# Nanobody substitutions against a Mesorhizobium carrier domain

The target is a carrier domain-containing protein from an unclassified Mesorhizobium, and its sequence here may cover just one domain.

Target sequence: MTLLEIEQLVLKTLNALVAEKVEVSMTTRMRDLGLDSLDYNELATAIESRLGWFVDDYKLWQYESVRHVADAVASQELRTAEPPAVRQVLE

Starting nanobody: QWQLVESGGGLVQAGGSLRLSCTASGFTGDLRTMGWYRQTAGNEREWVAFIIGKDIPFYADSVKGRFTISRDNAKNTVYLQMNSLKPEDTAVYYCAARGRGASYYSWGQGTPVTVSS

Predicted structure:
Amino acid sequence: MTLLEIEQLVLKTLNALVAEKVEVSMTTRMRDLGLDSLDYNELATAIESRLGWFVDDYKLWQYESVRHVADAVASQELRTAEPPAVRQVLE
Amino acid sequence: QWQLVESGGGLVQAGGSLRLSCTASGFTGDLRTMGWYRQTAGNEREWVAFIIGKDIPFYADSVKGRFTISRDNAKNTVYLQMNSLKPEDTAVYYCAARGRGASYYSWGQGTPVTVSS
């Protein structure tokens, strides 16, 4: 995928996850999105589904802005060789 | 209170098709996420497919190109069209859903799917 396609994937997924009145842009801070642990799980799964590699959950939680997440996906910084065995459905 | 009601499971020969349905009966909100997980005996549930929002689908690698998830937002219903079924698709299929603001999934009771060779 190109960088632009990755940016659109991240933005589209986040817009579906956030509350209806929350606007998401590349400069938006992740902490301002009101995401919970299930939202991050769904974001990671969406990335994995489209790119075909496993996401490092701990790194995903650390990024400050939407741009940082998109750049980390494009550079494969989030990529891990480990299967997501600990990515369980939270109850 | 509301509940998830699943249907469409059964016995099918390899190469066949099934369509699963799941309705959020009695729900009066906006379901953000609906999807399907499956479980074989002695194993953990694995995700199969889910939709975030009204039309953004995601699939596990093992089902890509064979399964299609869709949803009818007016009916709060999600469907899983399963084509080119293989014996390894044999499992109990669980519907999962959550609304906005929920920090947990609600689950259906499961619908068995058996794919014979």
């Amino acid at each position: 995928m190109t960088l632009l396609e990755i940016e659109q994937l991240v933005l589209k997924t986040l817009n579906a996850l956030v509350a209806e009145k929350v606007e998401v842009s590349m400069t938006t801070r992740m902490r301002d999105l009101g995401l919970d642990s299930l939202d991050y799980n769904e974001l990671a799964t969406a990335i994995e589904s489209r790119l075909g590699w496993f996401v490092d959950d701990y790194k995903l939680w650390q990024y400050e802005s939407v741009r940082h997440v998109a750049d980390a996906v494009a550079s494969q910084e989030l990529r891990t060789a480990e299967p997501p065995a600990v990515r369980q459905v939270l109850e | 209170q509301w509940q998830l009601v699943e249907s469409g499971g059964g016995l099918v020969q390899a190469g066949g098709s099934l369509r699963l349905s799941c309705t959020a009966s009695g729900f009066t909100g906006d379901l953000r996420t609906m999807g399907w997980y499956r479980q074989t005996a002695g194993n953990e549930r694995e995700w199969v497919a889910f939709i975030i929002g009204k039309d953004i689908p995601f699939y596990a690698d093992s089902v890509k190109g064979r399964f299609t998830i869709s949803r009818d937002n007016a009916k709060n219903t999600v469907y899983l069209q399963m084509n080119s079924l293989k014996p390894e698709d044999t499992a109990v299929y669980y519907c999962a859903a959550r609304g906005r603001g929920a920090s947990y999934y609600s689950w259906g009771q499961g619908t068995p799917v058996t794919v014979s060779s």

The site spans target helix residues from L9 to L17 and from L38 to R50, plus target loop residues V18, A19, D36, Q88 and V89. Numbering is sequential along each chain rather than following an antibody scheme. However believable, all structures and binding effects here are computed, not measured.

Each step makes one substitution in the parent, the best nanobody so far. Residues belong to the nanobody unless marked as the target's.

## CDR1, CDR2 and the flank of CDR3

Q: R32, in CDR1, forms a salt bridge with target D39 and rests against target L17, hydrogen bonding to its backbone. What does R32K do?

A: It is predicted to be beneficial, and K32 joins the parent. Lysine keeps all these interactions, while Y37 and Y105 lose contact with target V89. The smaller cation may fit better, but the contacts do not explain the gain.

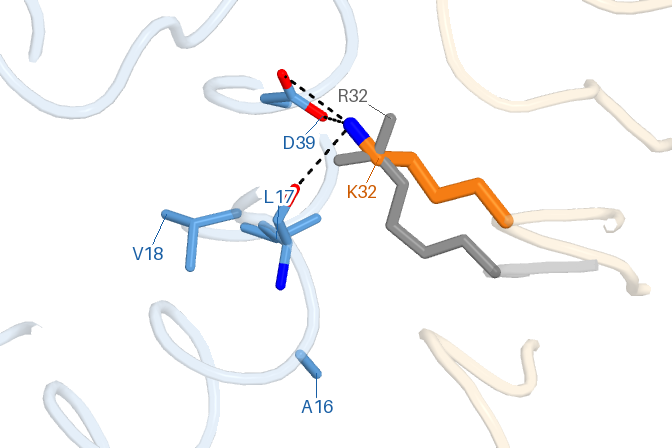
R32K beside target L17 and D39, with the old side chain gray, the new one orange and target residues blue. Throughout, dashed lines are the polar contacts of just the one model drawn; some don't hold up in repeat predictions, and the text doesn't count them.

Q: Y105, in CDR3, lies against target L38 and hydrogen bonds to target E42. How does Y105E fare?

A: It is predicted to be neutral, so the parent stays. Glutamate makes no lasting contact and the nanobody shifts: F50 meets target V89, I56 meets target T13, and F58 trades target S49 for target E42. These contacts may offset the loss.

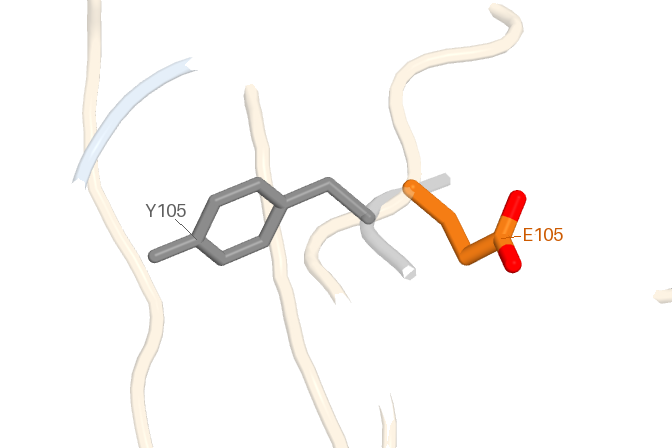
Y105E, with the old binder laid onto the new pose.

Q: I52, in CDR2, sits against target A16, L17 and E42. What follows from I52K?

A: Predicted affinity is far lower, and I52 stays. The variant cannot be placed reliably on the target. Burying a charge against nonpolar side chains probably costs more than the nearby glutamate can repay.

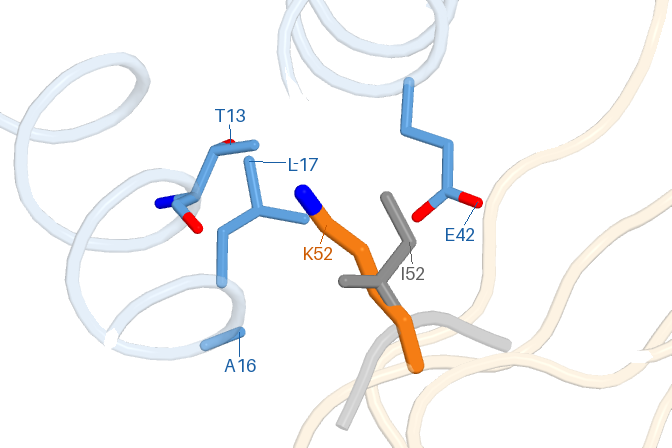
I52K laid onto the earlier design's pose, near target A16, L17 and E42.

Q: Y105 touches target L38 and hydrogen bonds to target E42. What happens with Y105F?

A: The modelled interaction gets weaker, so tyrosine remains. Phenylalanine contacts target L38 and V89 but lacks the hydroxyl for the hydrogen bond. That loss may matter in this pose, although Y105E tolerates it in a shifted one.

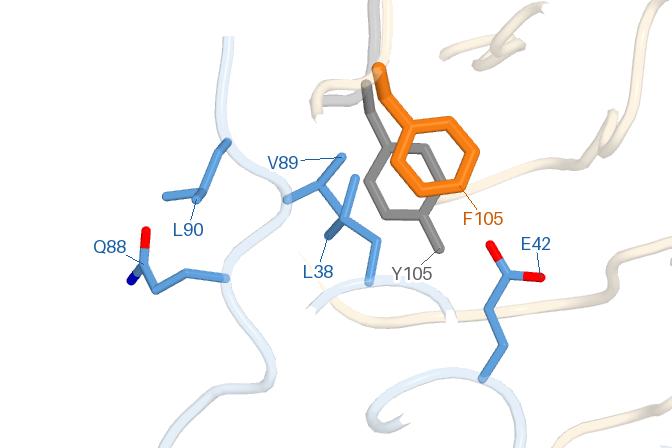
Y105F with target L38, E42 and V89.

Q: Starting from the same contacts with target L38 and E42, what does Y105W do?

A: It is predicted to diminish binding and is dropped. Tryptophan lies against target E42 and L90, and R100 gains a hydrogen bond to the backbone of target L17. These apparently fail to replace tyrosine's own packing and hydrogen bond.

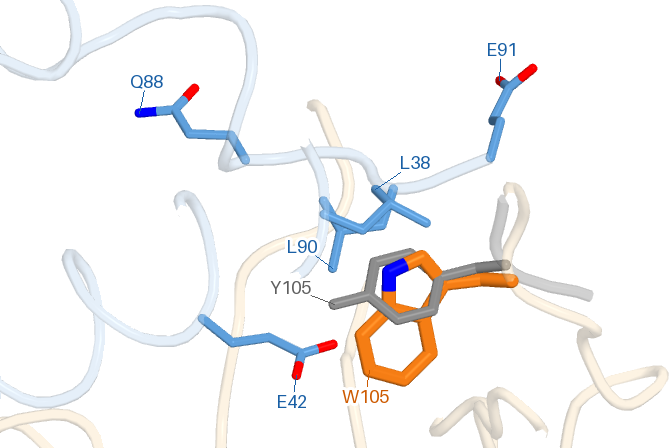
Y105W with target L38, E42 and L90.

Q: Y104, in CDR3, only grazes target L38. What is the effect of Y104E?

A: Predicted affinity is about the same, and the parent is unchanged. Glutamate also just brushes target L38, suggesting a position exposed enough to accept a charge.

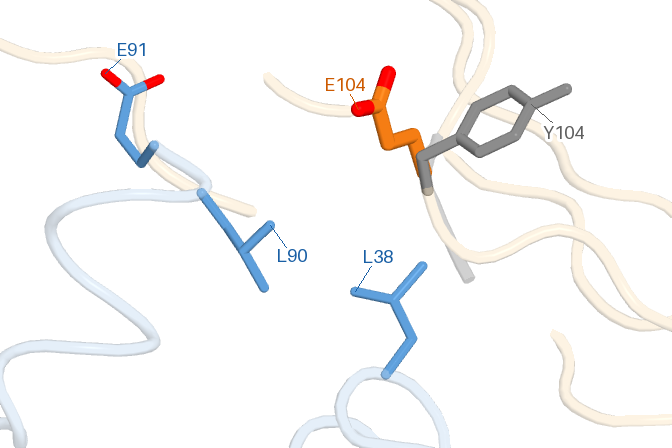
Y104E near target L38, L90 and E91.

Q: P57, in CDR2, makes marginal contact with target R50. How does P57E compare?

A: The substitution is predicted to be neutral and is not kept. Contact with target R50 stays marginal, with no salt bridge. Opposite charges near each other do not necessarily pair.

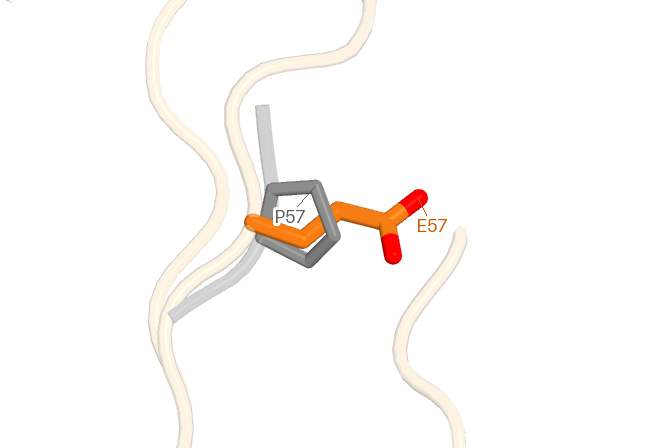
Close-up of P57E.

## Around target L17 and the acidic patch

Q: K32 pairs with target D39 and contacts target L17, including a hydrogen bond to its backbone. What does K32Y do?

A: It is predicted to be strongly deleterious, so K32 stays. No dependable bound arrangement emerges. Lysine and arginine both offer a flexible, positively charged side chain, which a rigid, neutral ring probably cannot replace.

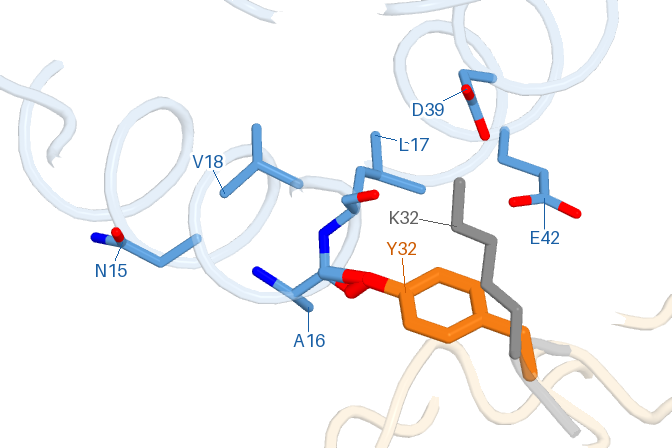
K32Y with target L17, D39 and E42.

Q: I52 contacts target A16, L17 and E42. How does I52F fare?

A: Predicted affinity is lower, and isoleucine remains. Phenylalanine keeps contact with target E42 but loses target A16 and L17. Shape seems to matter here as well as nonpolar character.

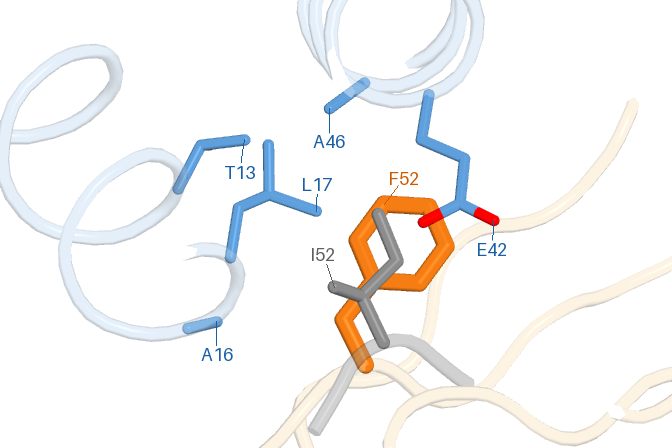
I52F among target A16, L17 and E42.

Q: R98, in CDR3, forms salt bridges with target D36, D39 and E42 and leans on target L38. What happens with R98K?

A: The modelled interaction gets weaker, so R98 stays. Lysine retains target D36, D39 and L38 but loses the bridge to target E42, which I52 also stops touching. Arginine's broad guanidinium group may suit clustered carboxylates better than lysine's compact amine.

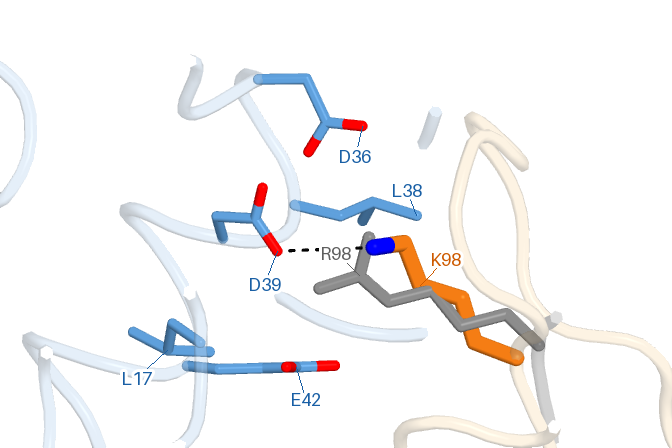
R98K facing target D36, L38, D39 and E42.

Q: P57 hardly reaches target R50. What does P57L do?

A: Predicted binding is essentially unchanged, as is the parent. Leucine finds no persistent contact. Together with P57E, this suggests that the side chain contributes little.

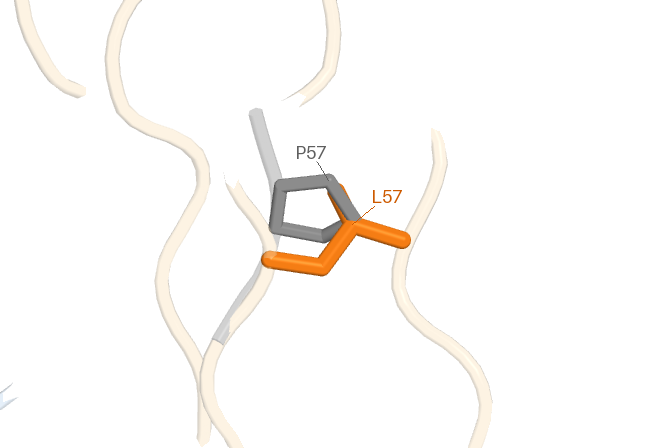
Close-up of P57L.

Q: Y104 brushes target L38. What follows from Y104V?

A: It is predicted to be neutral and is not carried forward. Valine's contact with target L38 is equally faint. Aromatic, acidic and branched residues perform alike, as expected at the edge of an interface.

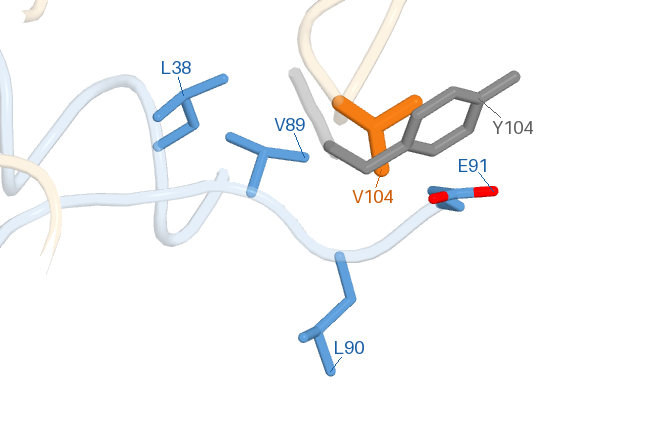
Y104V near target L38, V89 and L90.

## CDR2 against the helices

Q: I52 nestles against target A16, L17 and E42. What is the effect of I52Y?

A: The modelled interaction gets much weaker, and I52 is retained. The complex has no trustworthy geometry from which to read contacts. Tyrosine may combine phenylalanine's awkward shape with the cost of burying a hydroxyl.

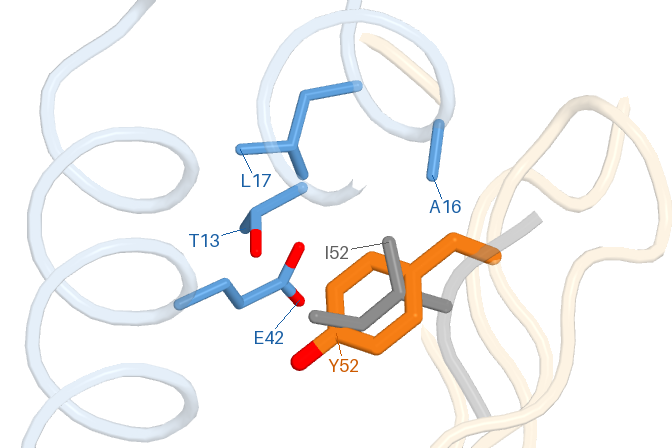
I52Y with target A16, L17 and E42.

Q: G53, in CDR2, lies just within reach of target A16. How does G53V compare?

A: It is predicted to be deleterious, so glycine stays. Valine presses against target A16, but I52 loses target E42. The added bulk may disturb the loop enough to outweigh the new contact.

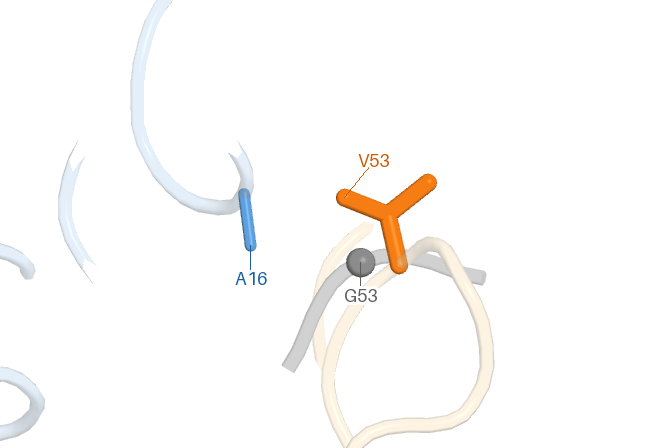
G53V beside target A16.

Q: In this parent, F50 of CDR2 only skims target E42. What does F50Y do?

A: It is predicted to diminish binding and is set aside. Tyrosine lies against target E42 and T45, so the fuller contact does not explain the result. One possibility is that its hydroxyl sheds water without finding a hydrogen-bond partner.

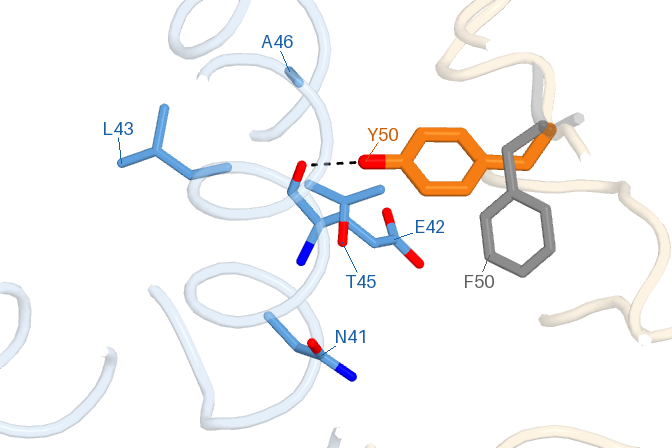
F50Y with target E42, T45 and A46.

## CDR3 and the target's K12 to A19 stretch

Q: R100, in CDR3, makes glancing contact with target A16, L17 and V18. How does R100W fare?

A: Predicted affinity is higher, and W100 enters the parent. Tryptophan settles against target L17, V18 and A19. Its broad ring probably covers this nonpolar patch better than a charged, flexible arginine can.

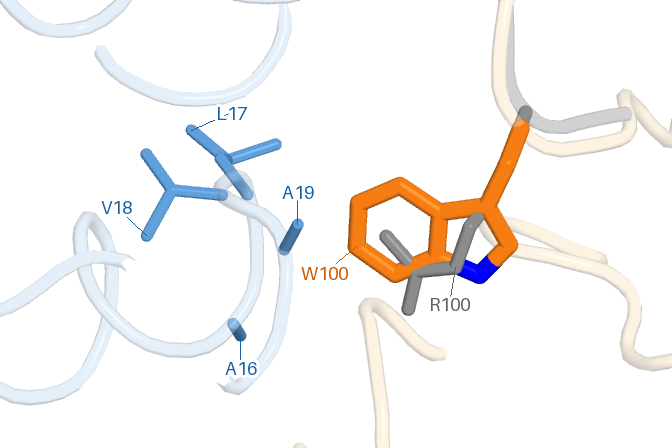
R100W with target A16, L17, V18 and A19.

Q: With W100 present, R98 still bridges target D36, D39 and E42 and touches target L38. What does R98K do in this parent?

A: It is predicted to be strongly deleterious, and arginine stays. This time lysine keeps all the same partners, so the contacts do not explain the large drop. Both R98K results fit the idea that arginine's hydrogen-bond geometry matters beyond its charge.

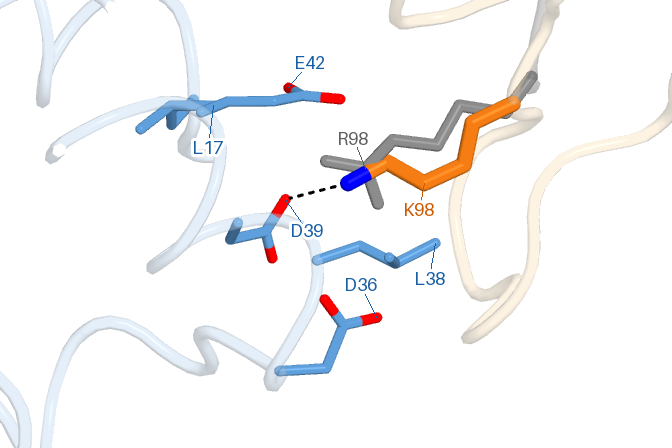
R98K with target L17, D36, L38, D39 and E42.

Q: G99, in CDR3, has no sustained contact with the target. What happens with G99A?

A: The modelled interaction is about as strong as before, and the parent keeps glycine. Alanine makes no stable contact either, and the loop seems to have room for its methyl group.

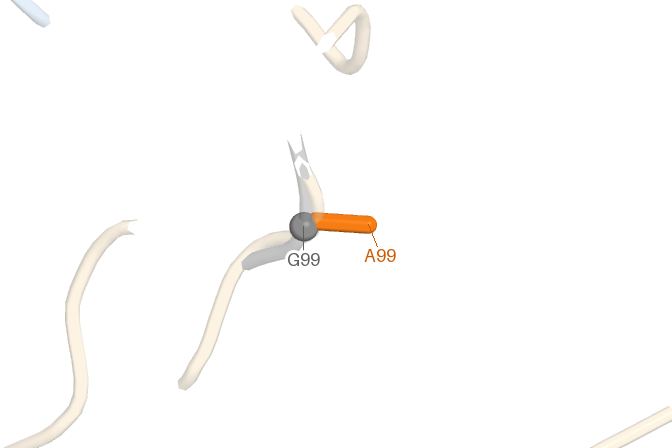
Close-up of G99A.

Q: I56, in CDR2, rests on target K12. What follows from I56L?

A: It is predicted to boost binding greatly, and L56 is kept. Leucine contacts target K12 and T13, while F50 gains contact with target T45. Moving the branch point farther from the backbone may let CDR2 sit more snugly on the helices.

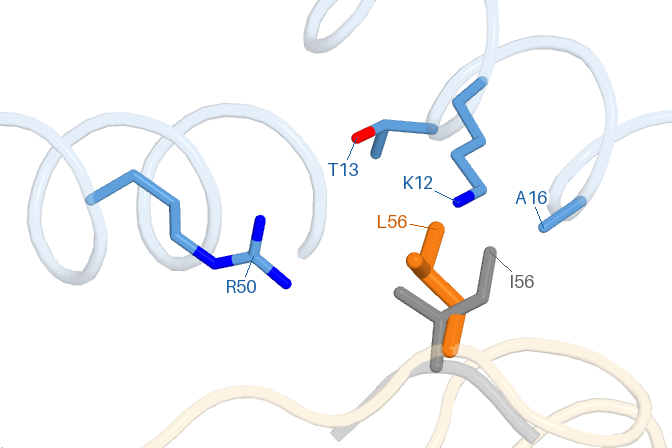
I56L with target K12, T13 and A16.

## The whole interface

The best design carries R32K, I56L and R100W. Its predicted binding is far stronger than the starting nanobody's, and its interface is modelled with confidence.

Final sequence: QWQLVESGGGLVQAGGSLRLSCTASGFTGDLKTMGWYRQTAGNEREWVAFIIGKDLPFYADSVKGRFTISRDNAKNTVYLQMNSLKPEDTAVYYCAARGWGASYYSWGQGTPVTVSS

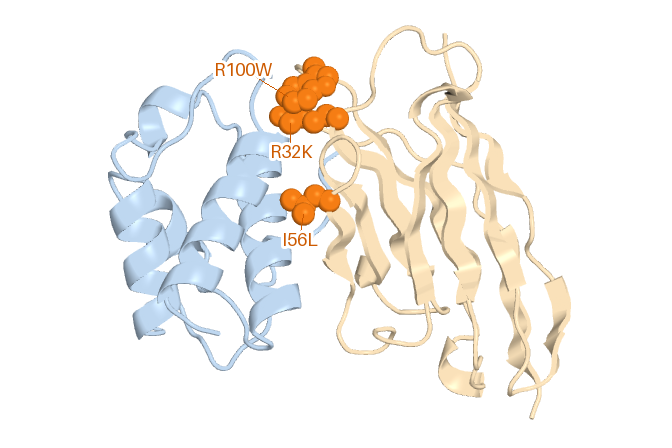
The final complex, with the target pale blue, the binder pale orange and the side chains from R32K, I56L and R100W as orange spheres.

The predictions favor positive charge against the target's acidic patch: arginine at 98 for target D36, D39 and E42, and lysine ahead of arginine at 32 for target D39 and the L17 backbone. Alongside, they favor well-shaped nonpolar side chains: isoleucine at 52 against target A16 and L17, leucine at 56 against target K12 and T13, and tryptophan at 100 over target L17, V18 and A19. Phenylalanine is preferred to tyrosine at 50, and tyrosine is the best aromatic tried at 105.

Other modelled contacts remain untested by substitution. T33 hydrogen bonds to target E42; W47, F58, Y59 and K64 gather around target S49; and Y37 and W107 meet target V89. Positions 57, 99 and 104 tolerate the substitutions tried, with no predicted gain.

Above all, the predictions argue against lysine or tyrosine at 52, tyrosine at 32 and lysine at 98. They also disfavor phenylalanine at 52, valine at 53, and phenylalanine or tryptophan at 105.